# Substitutions in a minibinder against a Treponema Cro/C1-type HTH protein

The target is a Cro/C1-type HTH DNA-binding domain-containing protein from Treponema.

Target sequence: MNLSAYIKQQGISVYSLSKKSAVPYTTLCSICNGTADVMECRVNTLVKIADSLGVNLLDLINSSLALPQKYNFINDEIRIEFTDLPKALKNTIKELEEYDRNNDTMFYECADMLYMMADRFLKDGAIDSETRDKLIMKYPIA

Starting binder: GPIKIEYDPDSPDYPYIIEFNKEDEDIRRVVFRIVYLIFEYYREKGYDAVHRTEGDRIYIATEPR

In silico complex, binder last:
Amino acid sequence: MNLSAYIKQQGISVYSLSKKSAVPYTTLCSICNGTADVMECRVNTLVKIADSLGVNLLDLINSSLALPQKYNFINDEIRIEFTDLPKALKNTIKELEEYDRNNDTMFYECADMLYMMADRFLKDGAIDSETRDKLIMKYPIA
Amino acid sequence: GPIKIEYDPDSPDYPYIIEFNKEDEDIRRVVFRIVYLIFEYYREKGYDAVHRTEGDRIYIATEPR
């Protein structure tokens, strides 16, 4: 999530933030567009933005880095509608995401179990075959 | 043994605890098969089993479907 998405989520404009934070409008636009490197911004500029949004500075920096999410195991190009999944699948996916963040090879054993669960939910009619196939592609075994 | 399973049905948070050596890949494979079997067992009874990993332990709780 970049700064622009964060501002939209909170329901304020870039112009309004510029006035409230005393940060120039063009500076905010450059950060929102990803053309300005957050690591090259002065710390006090980032503090002004964070204070005006009422958010933690580290959260602002992380969302403003505009770096692609790097995954160790997960194929992020595969998109699955998470909210429609059975609860046990959602829970297992959250564990897989934690293994992925930690570069923990237990990801592979957990993914194998995810495949078994997905096959069971397919058999029960709780997910369709397209969803099962996407789960297998998104959370691969080695 | 290399896998220790504890069951406490009176536990408020997690009736199953599986202790194992997470550095042993063969043991990890067996452990996740056990987790799946617990999931299958409870699903047949109308519950979902969910798990949480913490170090060399997997905690398993059951929830109504």
């Amino acid at each position: 999530m970049n700064l622009s998405a964060y501002i939209k989520q909170q329901g304020i404009s870039v112009y309004s933030l510029s006035k409230k934070s005393a940060v120039p409008y063009t500076t905010l636009c450059s950060i929102c567009n990803g053309t300005a490197d957050v690591m090259e911004c002065r710390v006090n500029t980032l503090v002004k933005i964070a204070d005006s949004l009422g958010v933690n500075l580290l959260d602002l920096i992380n969302s403003s880095l505009a770096l692609p999410q790097k995954y160790n195991f997960i194929n992020d190009e595969i998109r699955i509608e998470f909210t429609d999944l059975p609860k046990a699948l959602k829970n297992t996916i959250k564990e897989l995401e934690e293994y992925d963040r930690n570069n923990d090879t237990m990801f592979y054993e957990c993914a194998d179990m995810l495949y078994m669960m997905a096959d069971r939910f397919l058999k029960d009619g709780a997910i369709d075959s397209e969803t099962r196939d996407k789960l297998i592609m998104k959370y691969p075994i080695a | 043994g290399p896998i220790k399973i504890e069951y406490d049905p009176d536990s408020p948070d997690y009736p199953y605890i599986i202790e194992f050596n997470k550095e042993d890949e063969d043991i990890r494979r067996v452990v996740f098969r056990i987790v799946y079997l617990i999931f299958e067992y409870y699903r047949e009874k109308g519950y979902d089993a969910v798990h949480r990993t913490e170090g060399d332990r997997i905690y398993i709780a059951t929830e109504p479907r």

Every structure and binding outcome described here is a computational prediction rather than a measurement.

## 1. His51→Tyr

In the starting binder, our first template, His51 lies on strand 3, packs against target Thr92 and Glu95, and forms a backbone hydrogen bond with Asn91. Tyrosine leaves predicted binding about the same. The variant has no reliable pose, so its contacts cannot be interpreted, and His51 stays.

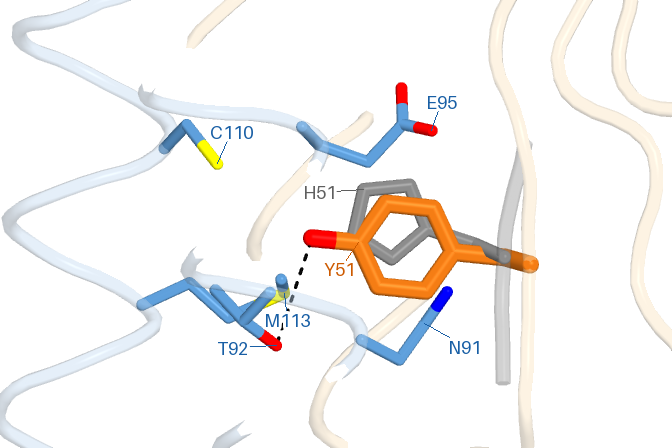
His51→Tyr near target Asn91, Thr92 and Glu95, with the old side chain gray, the new one orange and target residues blue. Here and below, any dashes link polar atoms that lie close in one sampled model; some don't hold up in repeat predictions, and the text doesn't count them.

## 2. Arg28→Leu

Arg28, on binder helix 1, hydrogen-bonds to target Thr105, packs against Met106 and Glu109, and forms a salt bridge with Glu109. The leucine variant underperforms in silico and is dropped. Its placement is uncertain, but leucine can supply neither polar interaction, which may explain the loss.

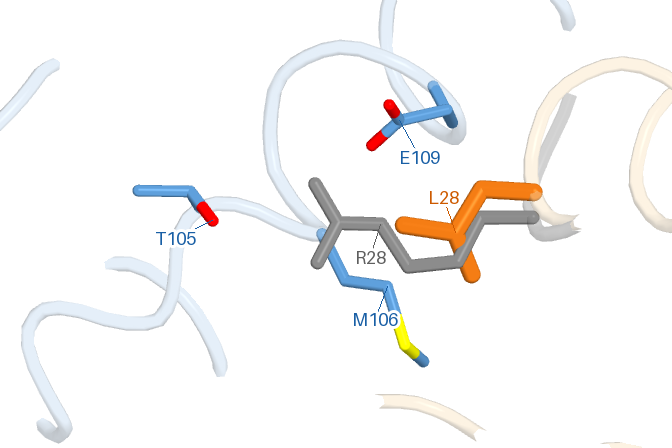
Arg28→Leu overlaid on the template's pose, near target Thr105, Met106 and Glu109.

## 3. Tyr36→Pro

Further along helix 1, Tyr36 rests on target Met113, Met116 and Met117. With proline, the binder is predicted to bind worse, so tyrosine stays. No dependable pose emerges. Proline probably covers less of the methionine patch, and it tends to disrupt helices because it lacks a backbone NH.

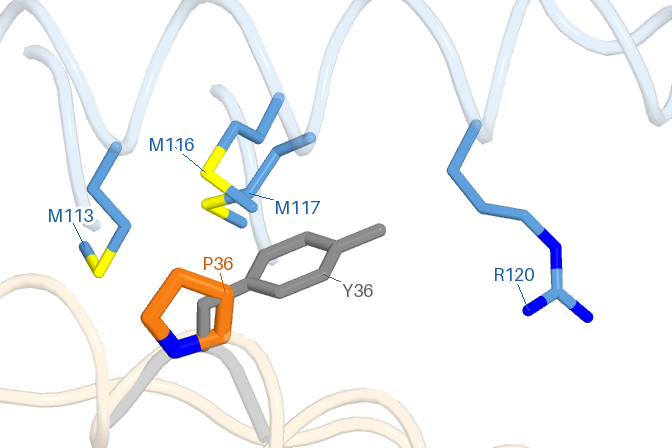
Tyr36→Pro overlaid on the template's pose, near target Met113, Met116 and Met117.

## 4. Glu63→Gln

Glu63, on binder strand 4, packs against target Lys87 and forms a salt bridge with it. Glutamine brings a predicted loss and is not kept. The pose is uncertain, but since glutamine preserves the size and removes the charge, weaker attraction to the lysine is a plausible cause.

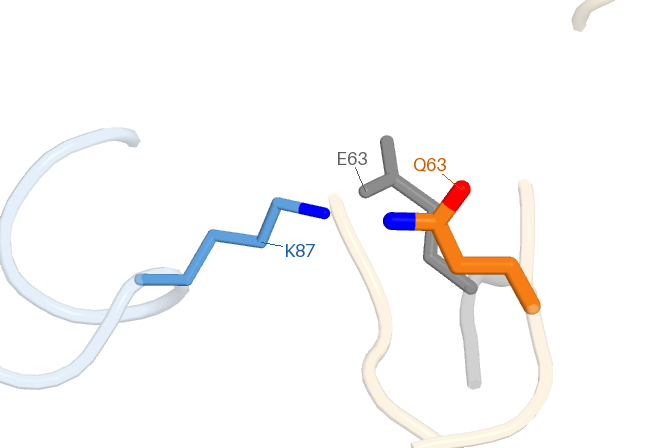
Glu63→Gln overlaid on the template's pose, beside target Lys87.

## 5. Tyr36→Leu

Leucine now replaces the binder tyrosine that spans target Met113, Met116 and Met117. This variant is less likely to bind, by the model, and the template stands. It cannot be placed with confidence. Leucine is hydrophobic and suits a helix, so the result suggests that this patch also needs a broad ring.

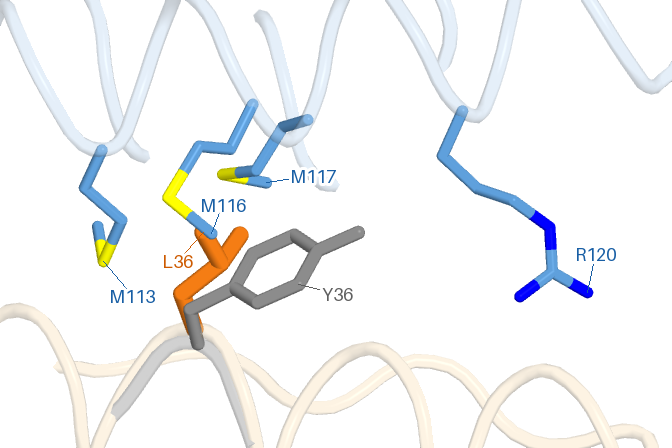
Tyr36→Leu overlaid on the template's pose, near target Met113, Met116 and Met117.

## 6. Arg43→Tyr

Arg43, on binder helix 1, forms a salt bridge with target Asp124 and packs against Phe121 and Arg120, bringing two positive charges close together. Tyrosine gives a large predicted gain, and this variant becomes the template.

Tyr43 packs against all three residues and hydrogen-bonds to Asp124. It likely helps by removing the repulsion from Arg120 while offering a ring for packing and a hydroxyl for the aspartate. A salt bridge can be worth giving up when it comes with a like-charged neighbor.

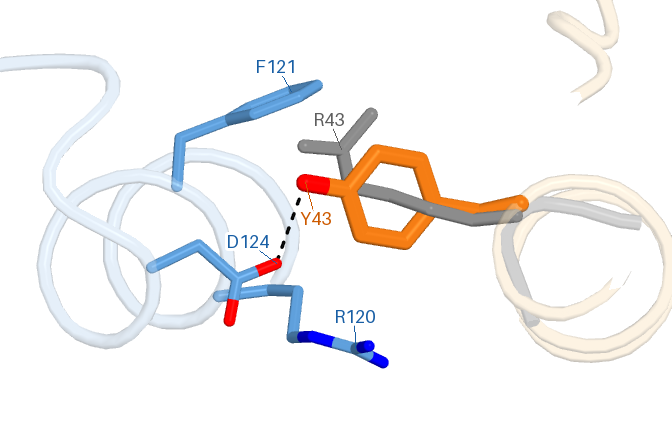
Arg43→Tyr among target Arg120, Phe121 and Asp124.

## 7. His51→Trp

Tryptophan replaces the binder histidine that contacts target Asn91, Thr92 and Glu95. Predicted binding is stronger, and Trp51 joins Tyr43 in the template.

Trp51 keeps the earlier contacts, adds hydrogen bonds to Asn91 and Thr92, and reaches Cys110 and Met113, although binder Val50 loses its packing on Asn91. Tyrosine brought no gain on the starting template, so the benefit may depend on the particular shape and hydrogen bonding of tryptophan's double ring.

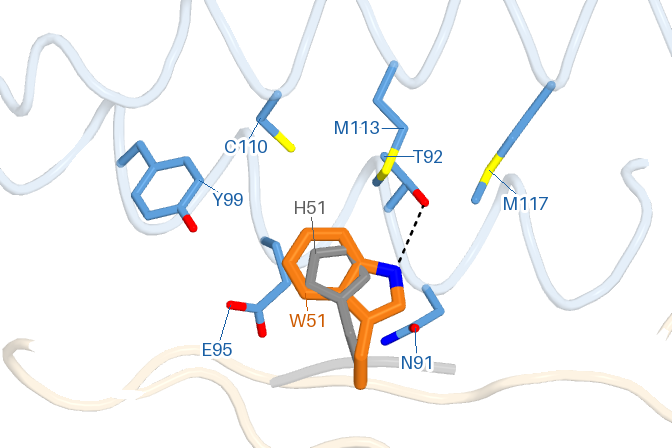
His51→Trp near target Asn91, Thr92, Glu95, Cys110 and Met113.

## 8. Ala49→Met

Ala49, on binder strand 3, only grazes target Ala88 and Asn91. The methionine variant outperforms the template in silico by a wide margin and replaces it.

Met49 makes just faint contact with Asn91 and Met117, and binder Glu63 stops packing against Lys87. These contacts do not explain the gain. Methionine might steady the binder's own fold, but that is conjecture.

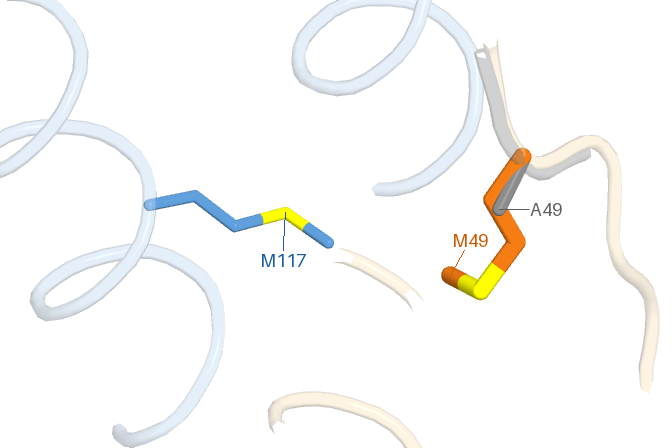
Ala49→Met near target Met117, with the previous binder overlaid on the new pose.

## 9. Trp51→Leu

The template's Trp51 packs against target Asn91, Thr92, Glu95, Cys110 and Met113, with hydrogen bonds to the first two. With leucine, predicted binding is much weaker, so tryptophan stays. Only the backbone bond to Asn91 and packing on Glu95 survive. Leucine seems too short to bridge these two stretches of the target, and its side chain cannot hydrogen-bond.

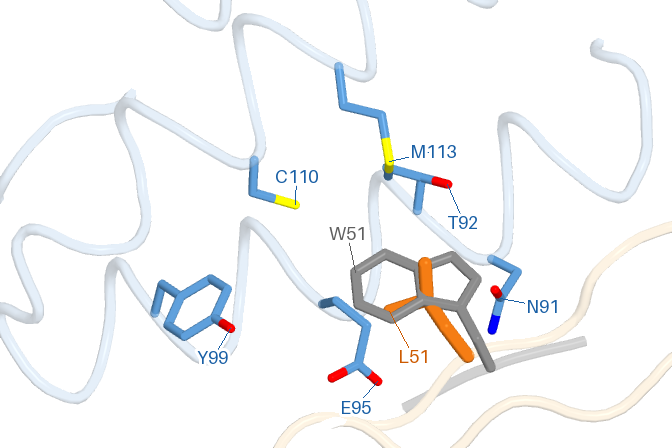
Trp51→Leu near target Asn91, Thr92, Glu95, Cys110 and Met113.

## 10. Val35→Ile

Val35, on binder helix 1, touches target Met113. Isoleucine makes no appreciable difference in silico and is not adopted. It packs against the same methionine, so the extra carbon apparently fits without finding a new partner.

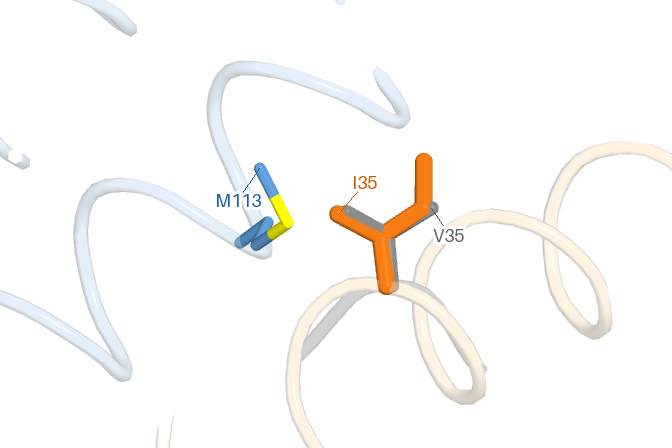
Val35→Ile beside target Met113.

## 11. Asp48→Glu

In the current template, Asp48 on strand 3 packs against target Lys87. The glutamate variant is about as likely to bind, by the model, and Asp48 remains. Glu48 keeps that contact and adds a hydrogen bond to the backbone of Ala88. The bond may only offset the cost of ordering a longer side chain.

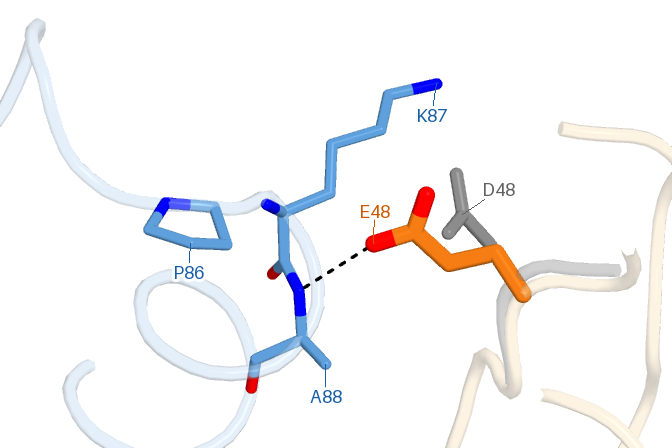
Asp48→Glu near target Lys87 and Ala88.

## 12. Phe32→Pro

Phe32, on binder helix 1, nestles among target Tyr99, Met106, Glu109, Cys110 and Met113. Proline causes a large predicted loss and is rejected.

Pro32 no longer reaches Tyr99 or Met113. Binder Arg28 also loses its packing and salt bridge with Glu109, and Trp51 its packing on Asn91. An underfilled pocket and a distorted helix could both contribute.

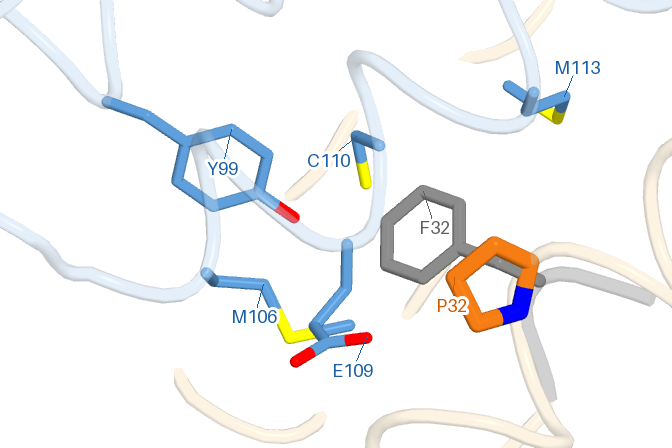
Phe32→Pro among target Tyr99, Met106, Glu109, Cys110 and Met113.

## 13. Phe39→Leu

The template's Phe39, on helix 1, packs against target Ala88, Met117 and Phe121. The leucine variant is predicted to bind far worse and is discarded. Leu39 touches only Met117. New packing by binder Glu40 on Arg120 and Val50 on Lys87 does not compensate, suggesting that the ring's reach to Ala88 and Phe121 matters.

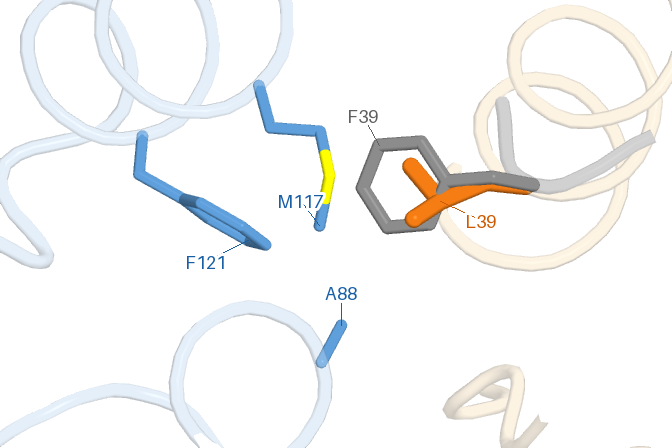
Phe39→Leu near target Ala88, Met117 and Phe121.

## 14. Phe32→Trp

Tryptophan replaces the binder phenylalanine lodged among target Tyr99, Met106, Glu109, Cys110 and Met113. The variant underperforms badly in silico, and Phe32 stays.

Trp32 loses Met106 while keeping the other partners, and binder Lys22 loses its salt bridge to Asp104. The larger ring may push this end of the interface out of position. Together with the proline result, this suggests a pocket closely matched to phenylalanine.

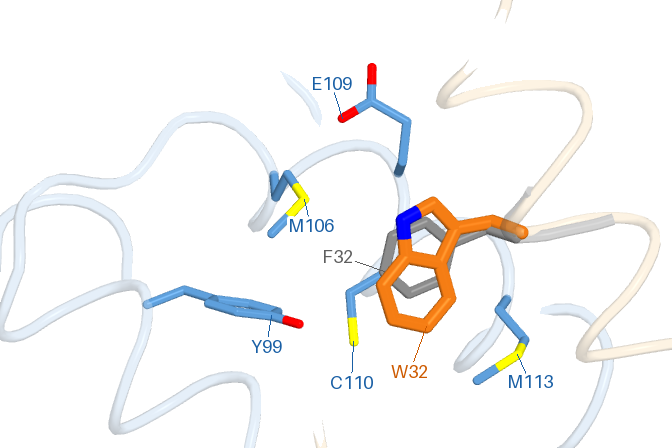
Phe32→Trp among target Tyr99, Met106, Glu109, Cys110 and Met113.

## 15. Tyr36→His

Binder Tyr36, still covering target Met113, Met116 and Met117, is exchanged for histidine. Predicted binding is weaker, and the template is unchanged. His36 keeps the first two methionines but misses Met117. Like proline and leucine, it is smaller than tyrosine, so incomplete coverage could account for all three losses.

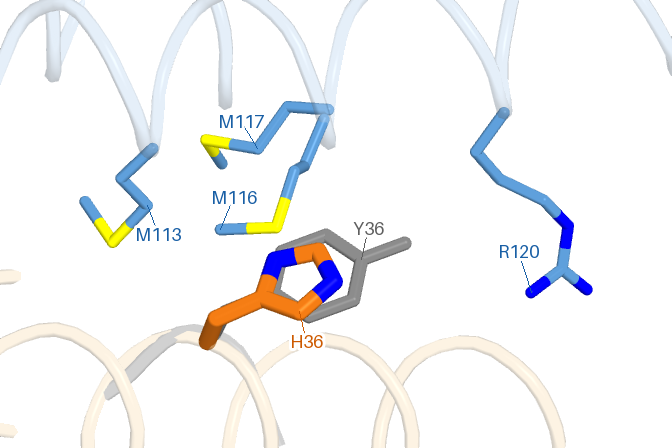
Tyr36→His near target Met113, Met116 and Met117.

## 16. Phe39→Trp

Tryptophan takes the place of binder Phe39 against target Ala88, Met117 and Phe121. There is no clear predicted gain or loss, so phenylalanine is retained. Trp39 keeps all three partners and adds Arg120, while binder Trp51 loses its hydrogen bond to Thr92. This site appears to have room for a larger ring without rewarding it.

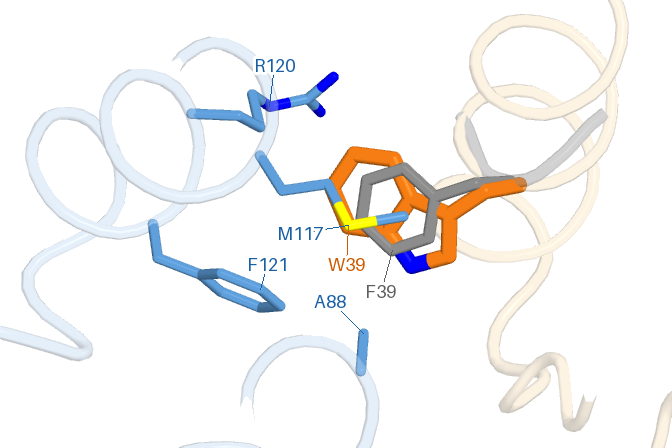
Phe39→Trp near target Ala88, Met117, Arg120 and Phe121.

## 17. Lys22→Glu

Lys22, in a binder loop, forms a salt bridge with target Asp104 and packs against Met106. Reversing its charge leaves predicted binding essentially level, and lysine stays. Glu22 loses both contacts and instead hydrogen-bonds to target Ser13, far away in the sequence. Either that bond compensates or the original contacts contribute little.

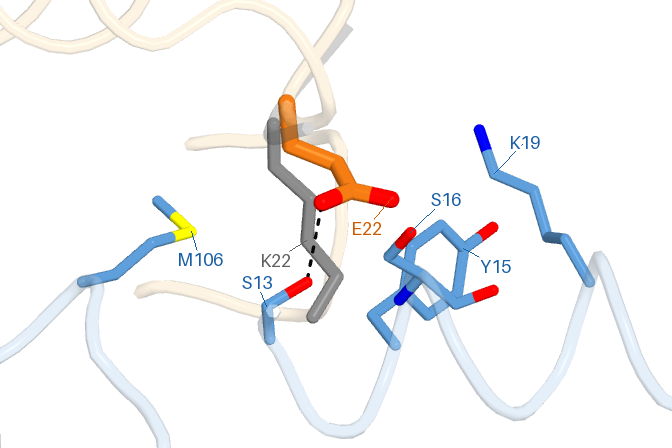
Lys22→Glu with target Ser13, Tyr15, Ser16, Lys19 and Met106, the previous binder overlaid on the new pose.

## 18. Phe39→Tyr

This substitution adds a hydroxyl to the binder ring that contacts target Ala88, Met117 and Phe121. The variant is far less likely to bind, by the model, and is not kept.

Tyr39 loses Phe121, and binder Trp51 loses its hydrogen bond to Thr92. That bond also disappears with the tolerated Trp39, so Phe121 is the better clue: both substitutions that lose it fare badly. The hydroxyl may sit poorly in this nonpolar site and displace the ring.

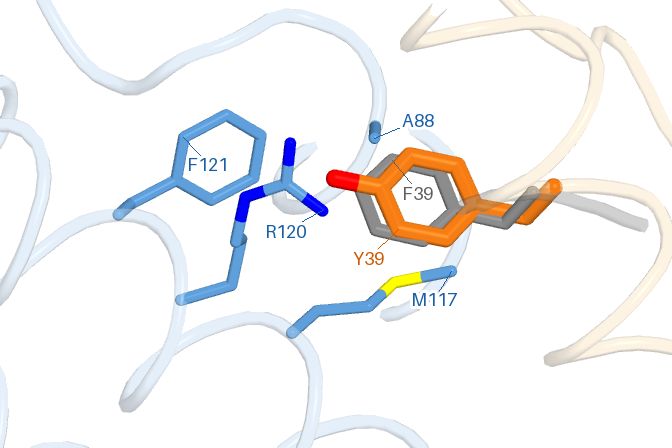
Phe39→Tyr near target Ala88, Met117, Arg120 and Phe121.

## What this target wants from a binder

The best design is variant 8, which carries Arg43→Tyr, His51→Trp and Ala49→Met. It is predicted to bind far better than the starting binder, with a confidently modelled interface.

Final binder: GPIKIEYDPDSPDYPYIIEFNKEDEDIRRVVFRIVYLIFEYYYEKGYDMVWRTEGDRIYIATEPR

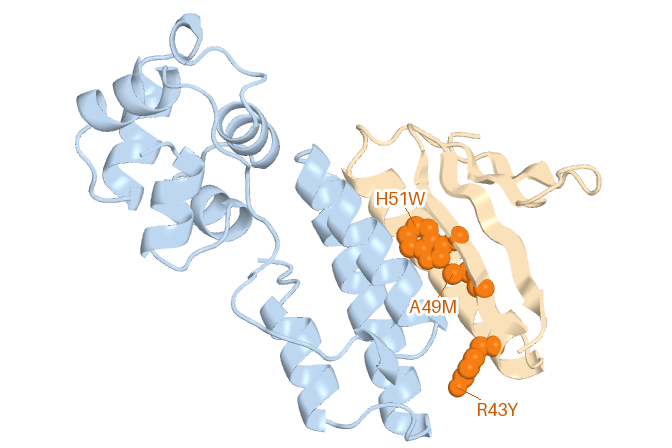
The final complex, with the target pale blue, the binder pale orange and the substituted side chains as orange spheres.

The predictions favor a row of well-fitted aromatic side chains on binder helix 1. Position 32 prefers phenylalanine in the pocket between target Tyr99, Met106 and Met113. Position 36 prefers tyrosine across Met113, Met116 and Met117. Position 39 needs a ring that reaches Phe121, either phenylalanine or tryptophan. At 43, tyrosine suits Arg120 and Asp124 much better than arginine does.

On strand 3, the model favors tryptophan at 51, linking target Asn91 and Thr92 to Cys110 and Met113, and methionine at 49, for reasons the contacts leave unclear. Binder Arg28 and Glu63, opposite target Glu109 and Lys87, seem worth keeping charged, though that evidence comes from uncertain poses. Positions 22, 35 and 48 each tolerate the one substitution tried.

The predictions argue against proline in helix 1, smaller side chains at the aromatic positions, and a positive charge at 43 beside target Arg120. They also disfavor tryptophan at 32 and tyrosine at 39, where simply being aromatic is not enough.